Substitutions in an antibody Fv against an addiction module component

The target was an addiction module component from Cyanobacteriota, possibly a single domain of that protein.

Target sequence: MPKLELTVNQVIDLVKQLPKKDKFAVLHALNQETGTRSEEEQSKQEEQQLRALSAKRGLDWDRLSEDDRDVLANKLLR

Starting Fv: VH: QVQLVQSGAEVKKPGASVKVSCKASGYSFFKSYFHWVRQAPGQGLEWMGRIDIAMDITKYAPRLQDRVTMTRDTSTSTVYMELSSLRSEDTAVYYCARRARYIEEGEIVWGQGTTVTVSS VL: DVVMTQSPLSLPVTLGQPASISCKSSQSLVSRLGNTLLNWFQQRPGQSPRRLIYKVSNRDSGVPDRFSGSGSGTDFTLKISRVEAEDVGVYYCMQTVQFPHTFGQGTRLEIK

Predicted complex (target, then binder):
């Protein structure tokens, strides 16, 4: 089958034409993917913040053990 | 409740590879460290490595570094450990263990273990 | 690698009596933040390991208070004040100061 090239608006129009059950399935799949990316980006931002805060205290985040990173994160993000 | 379910027992020949899965449920998958620990028959525990799920960063035991790979599949909340170039000394029970990222006092949850047997 | 040495390797104990397990590390387990990153694990027969104690003396949730840990630097002890039948198993110390994380050889506790 050849690959269809669709605009975003065309995709939206096709989804709107689905039965309600199938619209819900599409919404569920999109929410899971979007939520997963949001959690990943939040975690990366937290680590960047912790790296900066550690540096202000004269600590090198990359040389801390994982257990010490956990202790420091609990103190600094609280 | 957090549960870790590992794939079933494997029998392999020397030189082959094995890929063990560890499926998580009950807690945020991204805010997790997953460790792999193995135990040869009648022997103690050996730490193999760990994957930071949020950062997708791994650390491996140096003795295994060129043979072990740990990966994640976020869509299925599953962690994988692959060990290549198998030898008879790799015969062991392989455990996955999860702890929450950035929370030291949090519970450590263990999988049930996967027996890997390497025999000619 | 940090070598963790346990003694004794086999520990028969009379039910209701105390037990003591020693763990010595080849180097200090004190981290850059001043925490001592020594853990104790229990493995009952046929089961996965379970953490009992972290940072020398902190009991994990659900661990009975008859278990206690002590020590500093390179010399550590796990004590069971009154051994019960359910305590049979192998006990491991483990350091998390640096990679690779390393375990002691294990101490097999048995009721005699």
């Amino acid at each position: 089958m050849p690959k269809l090239e669709l605009t975003v608006n065309q995709v939206i129009d096709l989804v709107k034409q689905l039965p309600k059950k199938d619209k819900f399935a599409v919404l569920h799949a999109l929410n899971q993917e979007t939520g997963t990316r949001s959690e990943e980006e939040q975690s990366k931002q937290e680590e960047q913040q912790l790296r900066a805060l550690s540096a202000k205290r004269g600590l090198d985040w990359d040389r801390l053990s994982e257990d010490d990173r956990d202790v420091l994160a609990n103190k600094l993000l609280r | 409740q957090v549960q870790l379910v590992q794939s079933g027992a494997e029998v392999k020949k020397p030189g082959a590879s094995v890929k063990v899965s560890c499926k998580a449920s009950g807690y945020s998958f991204f805010k997790s460290y997953f460790h792999w620990v193995r135990q040869a028959p009648g022997q103690g525990l050996e730490w193999m490595g760990r994957i930071d799920i949020a950062m997708d960063i791994t650390k491996y035991a140096p003795r295994l570094q060129d043979r072990v790979t740990m990966t994640r599949d976020t869509s299925t909340s599953t962690v994988y450990m692959e060990l290549s170039s198998l030898r008879s000394e790799d015969t062991a029970v392989y455990y996955c263990a999860r702890r929450a990222r950035y929370i030291e006092e949090g519970e450590i949850v263990w999988g049930q273990g996967t027996t890997v047997t390497v025999s000619s | 690698d940090v070598v963790m040495t346990q003694s004794p390797l086999s520990l028969p104990v009379t039910l209701g009596q105390p037990a003591s397990i020693s763990c010595k590390s080849s180097q200090s387990l004190v981290s850059r933040l001043g925490n001592t990153l020594l853990n104790w694990f229990q493995q009952r027969p046929g089961q996965s390991p379970r953490r009992l104690i972290y940072k020398v003396s902190n009991r994990d949730s659900g661990v009975p208070d008859r278990f206690s840990g002590s020590g500093s630097g390179t010399d550590f002890t796990l004590k069971i004040s009154r051994v019960e039948a359910e305590d049979v198993g192998v006990y491991y110390c483990m350091q998390t100061v640096q990679f690779p994380h390393t375990f002691g050889q294990g101490t097999r506790l048995e009721i005699k």

Antibody residues carry the prefix H: or L: for the heavy or light chain, and target residues have none. Numbering runs sequentially along each chain. All structures and binding effects described here were computed, not measured.

The starting design sat against a largely acidic surface of helices and loops. In CDR-H3, H:Arg99 formed salt bridges with Asp67 and Asp70, H:Arg101 paired with Glu47, and H:Tyr102 lay against Leu50, Trp61 and Ala73. CDR-L1 gathered around Asp68, offering hydrogen bonds from H-bonding groups on L:Ser31, L:Asn35 and the backbone of L:Leu33. Like charges also met, with H:Asp52 near Glu47 and L:Arg32 near Arg63. Each trial was built on and compared with the best design so far, called the reference.

1. Lysine went in place of H:Arg99, which bridged Asp67 and Asp70, and valine in place of L:Phe99, which grazed Glu66 from CDR-L3. Predicted affinity was about the same, and the starting design remained the reference. Lysine kept both salt bridges while valine made no lasting contact, suggesting that either positive side chain could serve the two aspartates.

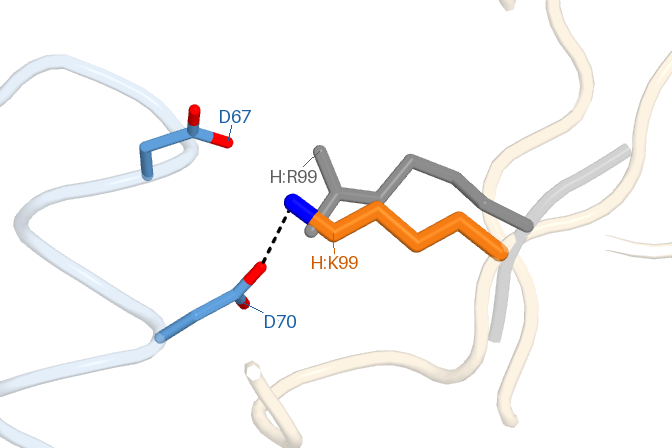
Lysine (orange) in place of H:Arg99 (gray), with the target's Asp67 and Asp70 in blue. Only one of the repeated predictions is pictured each time, with dashes for its possible hydrogen bonds; only those that persist from model to model count as bonds in the text.

2. Leucine was tried in place of H:Phe30, a CDR-H1 residue resting on Glu39 and Glu40. The prediction hardly moved, and the substitution was not kept. Leucine covered the same glutamates, so an aromatic ring seemed unnecessary.

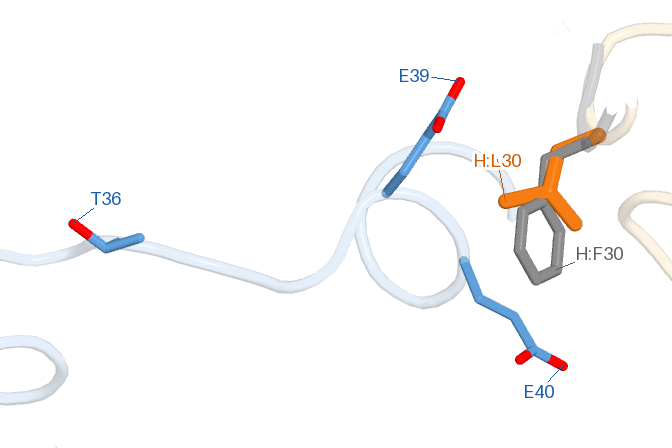
Leucine in place of H:Phe30, with Thr36, Glu39 and Glu40.

3. In CDR-L3, threonine went in place of L:Val97, which only brushed Ser65. There was no clear predicted gain or loss, and the reference stood. The similarly sized threonine remained just as peripheral. Contacts appeared elsewhere, between H:Glu104 and Asn74 and between L:Leu33 and Leu72, without evident benefit.

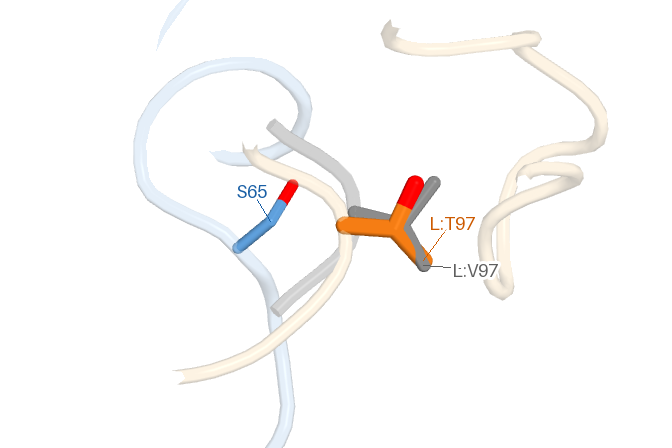
Threonine in place of L:Val97, with Ser65.

4. This trial put tyrosine in place of both H:Phe30 and H:Met55, and isoleucine in place of L:Arg32. The phenylalanine had touched Glu39 and Glu40, the CDR-H2 methionine Lys44 and Glu47, and the arginine Arg63 and Leu64. Predicted affinity was lower, and the set was dropped. The variant could not be placed reliably on the target, leaving no contacts to show which substitution was responsible.

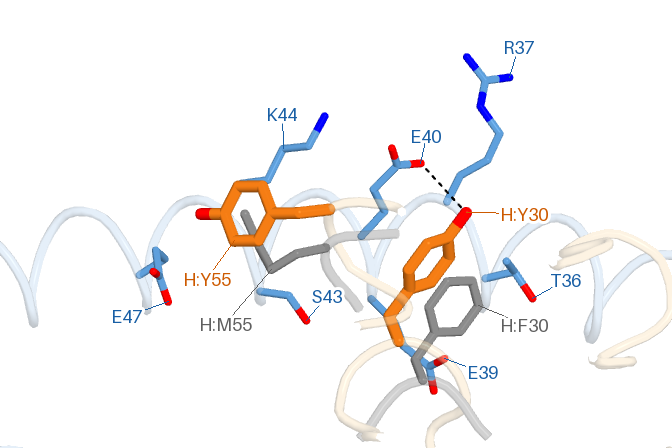
Tyrosines in place of H:Phe30 and H:Met55, with target residues including Glu39, Glu40, Lys44 and Glu47.

5. Arginine went in place of L:Ser31, a hydrogen-bond partner of Asp68. The substitution was predicted to destabilize the complex, so serine stayed. No dependable binding geometry emerged. Although arginine complements aspartate in charge, it may have been too large for a site that accommodated serine.

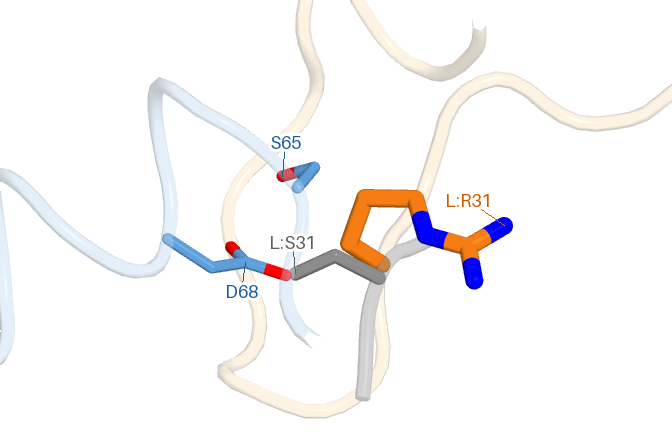
Arginine in place of L:Ser31, with Ser65 and Asp68.

6. Arginine was tried in place of H:Ala100, which lay at the edge of contact with Asp70. Predicted affinity was essentially unchanged, and alanine was retained. The arginine found no consistent partner, which probably explains why extra positive charge offered nothing.

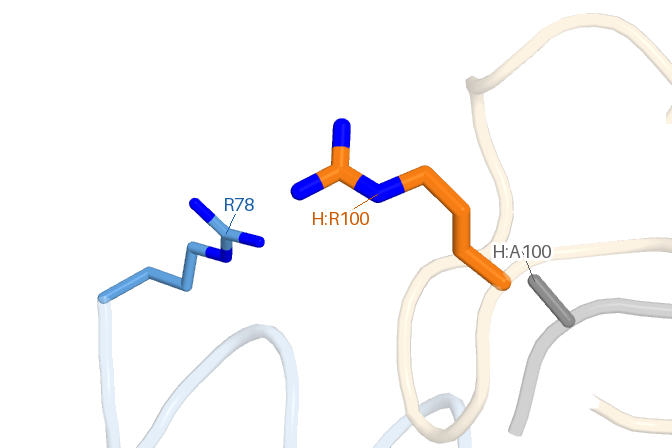
Arginine in place of H:Ala100, with the target's Arg78.

7. Tyrosine went in place of H:Arg50, which paired with Glu66 from CDR-H2, and arginine in place of L:Leu33, which lay against Leu59 and Asp68. A large predicted loss followed, and neither was kept. The modelled arrangement was too uncertain to interpret. Removing a salt bridge and putting charge beside Leu59 were both plausible costs, but their effects could not be separated.

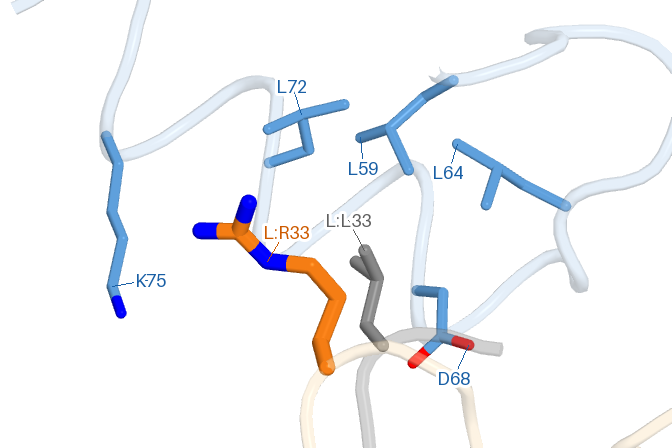
Arginine in place of L:Leu33, with Leu59, Leu64, Asp68, Leu72 and Lys75.

8. CDR-H1 received tyrosine in place of H:Phe30, beside Glu39 and Glu40, and histidine in place of H:Tyr33, which leaned on Glu66. The pair left predicted affinity about level and was set aside. The new tyrosine added contact with Thr36 and a hydrogen bond to Glu40, while histidine still met Glu66. A new hydrogen bond may yield little when it merely replaces one to water.

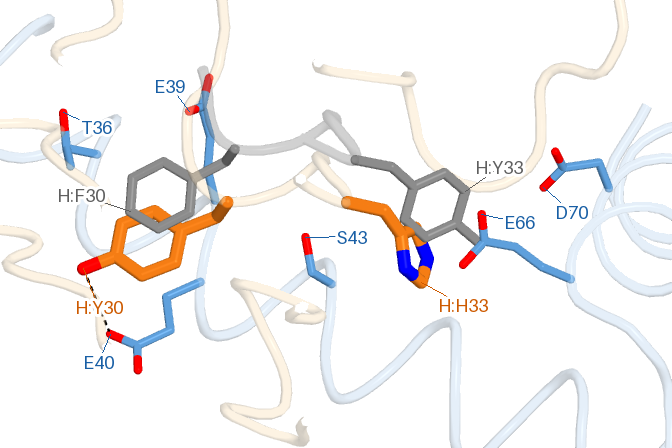
Tyrosine in place of H:Phe30 and histidine in place of H:Tyr33, with target residues including Thr36, Glu40 and Glu66.

9. Phenylalanine went in place of H:Arg50, lysine in place of L:Arg32, and arginine in place of L:Asn35. The old residues had, respectively, paired with Glu66, touched Arg63 and Leu64, and hydrogen-bonded to Asp68. Predicted affinity was similar, so the reference held. Phenylalanine scarcely reached Glu66, suggesting that this salt bridge was dispensable in this combination. Lysine touched Leu64 and made a backbone hydrogen bond to Asp68, while L:Arg35 met Val71 but approached the positive Lys75. Benefits and costs may have cancelled.

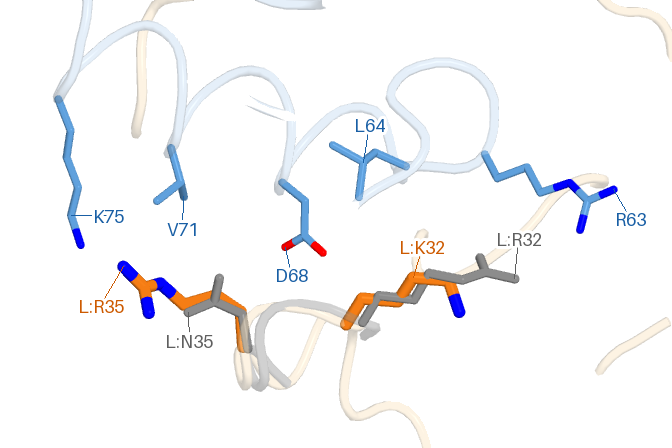
Lysine in place of L:Arg32 and arginine in place of L:Asn35, with Arg63, Leu64, Asp68, Val71 and Lys75.

10. Isoleucine went in place of L:Arg32, which sat against Arg63 and Leu64, and leucine in place of L:Asn35, which hydrogen-bonded to Asp68. Predicted affinity was higher, and this design became the reference. Isoleucine preserved the packing without the like-charge pairing, and its backbone bonded to Asp68. Leucine traded the asparagine's hydrogen bond for contact with Asp67 and Val71. CDR-H3 also gained contacts with Arg69 and Asp70. Less repulsion and more nonpolar packing probably helped, though neither substitution was tested alone.

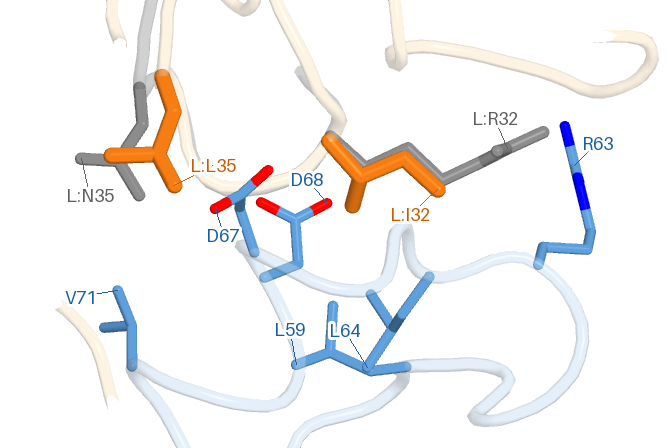
Isoleucine in place of L:Arg32 and leucine in place of L:Asn35, with target residues including Arg63, Leu64, Asp67, Asp68 and Val71.

11. Histidine was tried in place of H:Arg99, which now bridged Glu66 as well as Asp67 and Asp70, with tyrosine in place of H:Glu104, which touched Asp70, Val71 and Asn74. The result was a predicted loss, and both were discarded. Histidine only skimmed Glu66 and Asp70, tyrosine contacted just Val71, and a hydrogen bond from H:His35 to Glu66 was among other contacts lost. A shorter, mostly neutral histidine was probably a poor match for the acidic cluster, although tyrosine may have contributed.

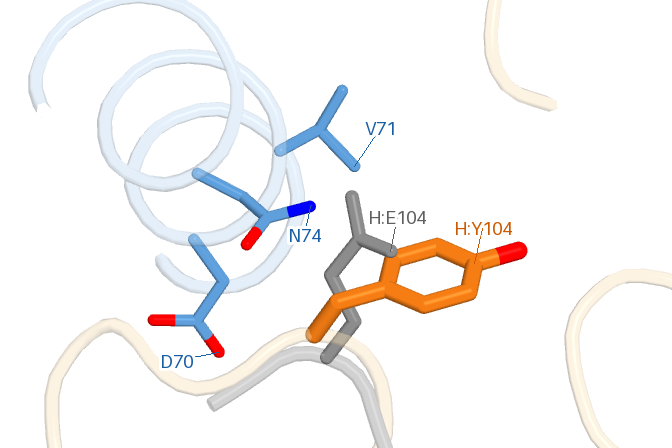
Tyrosine in place of H:Glu104, with Asp70, Val71 and Asn74.

12. Serine went in place of H:Arg99, the partner of that acidic cluster, and arginine in place of L:Ser31, which bonded to Asp68. Predicted affinity was far lower, and the reference was unchanged. No trustworthy model of the complex resulted. The light-chain substitution had already been unfavorable alone, and removing the positive charge of H:Arg99 likely compounded it.

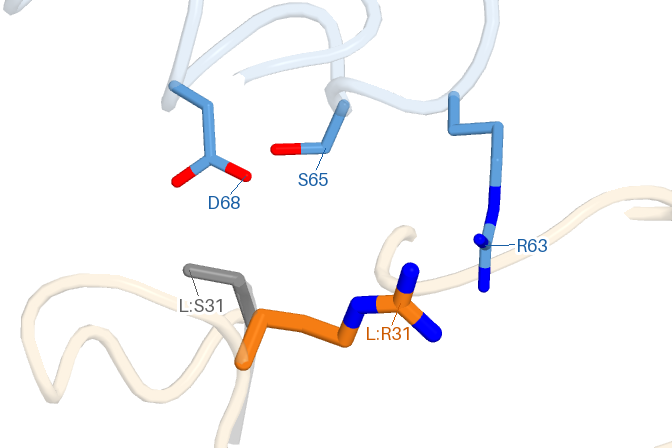
Arginine in place of L:Ser31, overlaid on the reference's pose, with Arg63, Ser65 and Asp68.

13. This trial combined arginine in place of H:Tyr27, histidine in place of H:Tyr33, and arginine in place of L:Leu33. H:Tyr27 had no regular partner, H:Tyr33 touched Glu66, and L:Leu33 nestled among Leu59, Asp68, Val71 and Leu72. Together they were predicted to destabilize the complex and were not adopted. H:Arg27 grazed His28, and H:His33 hydrogen-bonded to Glu66. L:Arg33 lost Val71, Leu72 and the backbone bond to Asp68, and came near Lys75. That made it the likeliest cause, consistent with trial 7, though it was never isolated.

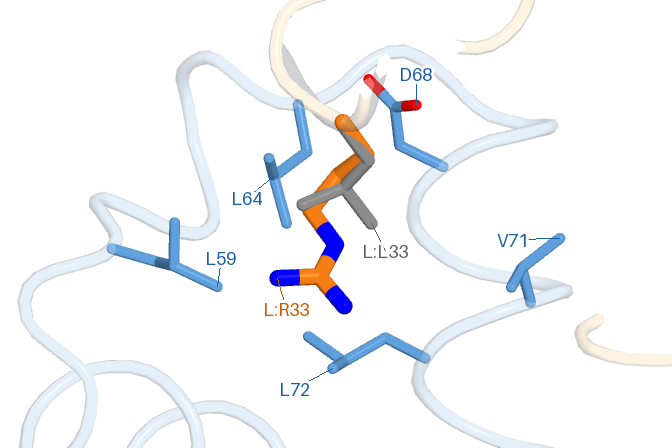
Arginine in place of L:Leu33, with Leu59, Leu64, Asp68, Val71 and Leu72.

14. Glutamate went in place of H:Met55, serine in place of H:Ala100, and lysine in place of H:Arg101. Methionine had rested on Lys44 and Glu47, alanine had brushed Asp70, and arginine had paired with Glu47. The combination gave a predicted gain, and all three were carried forward. Glutamate formed a salt bridge with Arg51 despite lying near Glu47, while serine and lysine kept their predecessors' contacts. Elsewhere, H:Tyr33 and H:Asp52 engaged Arg69 and H:Tyr102 made a backbone hydrogen bond to Asn74, while H:Ile103 and H:Glu104 lost contacts. Pairing with the two target arginines may explain the result, but no single substitution could be credited.

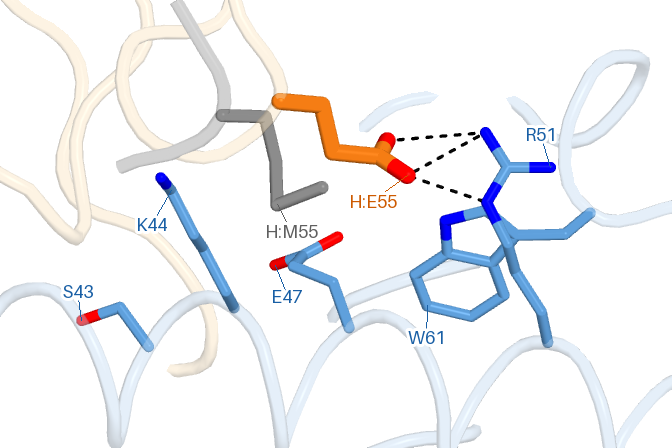
Glutamate in place of H:Met55, with Ser43, Lys44, Glu47, Arg51 and Trp61.

15. Serine was tried in place of H:Ile103, a CDR-H3 residue in only glancing contact with Asp70 and Asn74. It was predicted to stabilize the complex and entered the reference. Serine touched those residues just as lightly, and the backbone bond between H:Tyr102 and Asn74 disappeared, so the contacts did not explain the gain. A small polar residue may simply have suited this part of the loop.

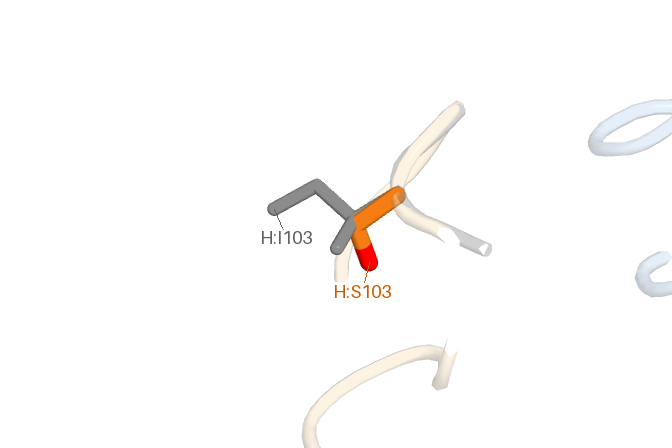
Serine in place of H:Ile103, with no target residue near enough to be drawn.

16. Leucine again went in place of H:Phe30, which still rested on Glu39 and Glu40. Predicted affinity showed little change, and phenylalanine stayed. Leucine additionally reached Ser43, and H:Thr74 hydrogen-bonded to Glu40. As in trial 2, the site seemed to accept either hydrophobic side chain.

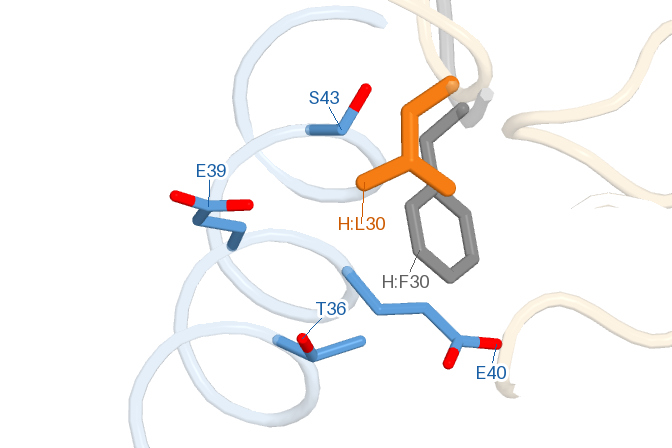
Leucine in place of H:Phe30, with Thr36, Glu39, Glu40 and Ser43.

The best design came from trial 15, and its predicted affinity was far higher than that of the start. It carried L:Ile32, L:Leu35, H:Glu55, H:Ser100, H:Lys101 and H:Ser103, and its interface was modelled with confidence.

Final Fv: VH: QVQLVQSGAEVKKPGASVKVSCKASGYSFFKSYFHWVRQAPGQGLEWMGRIDIAEDITKYAPRLQDRVTMTRDTSTSTVYMELSSLRSEDTAVYYCARRSKYSEEGEIVWGQGTTVTVSS VL: DVVMTQSPLSLPVTLGQPASISCKSSQSLVSILGLTLLNWFQQRPGQSPRRLIYKVSNRDSGVPDRFSGSGSGTDFTLKISRVEAEDVGVYYCMQTVQFPHTFGQGTRLEIK

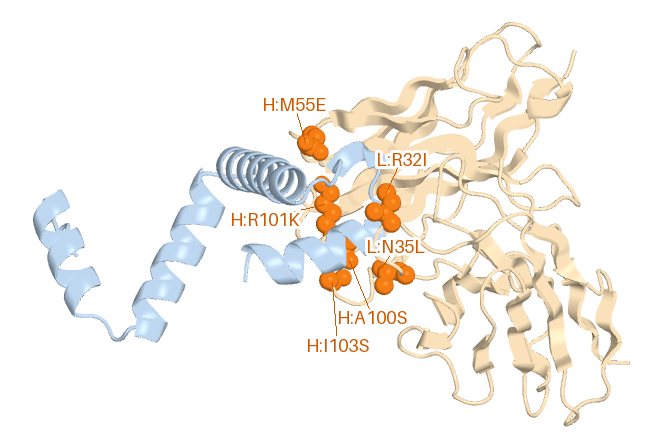
The final complex, with the target in pale blue, the Fv in pale orange and the side chains that differ from the start as orange spheres.

Against this target, the predictions favored positive charge where it had a definite acidic partner: arginine or lysine at H:99 for Asp67 and Asp70, and at H:101 for Glu47. The target's own Arg51 and Arg69 were met by H:Glu55 and H:Asp52. H:Tyr102 covered the Leu50, Trp61 and Ala73 patch, and framework H:Arg72 paired with Glu40, although neither position was varied. In CDR-L1, the favored pattern was a small hydrogen-bonding residue at L:31 for Asp68, with aliphatic side chains at L:32, L:33 and L:35. Serine was preferred to isoleucine at H:103, whereas H:30 was tolerant.

The predictions argued against arginine at L:31 and, from combined substitutions only, against arginine at L:33 or removal of the charge at H:99. Acidic as this surface was, no trial that introduced an arginine produced a predicted gain.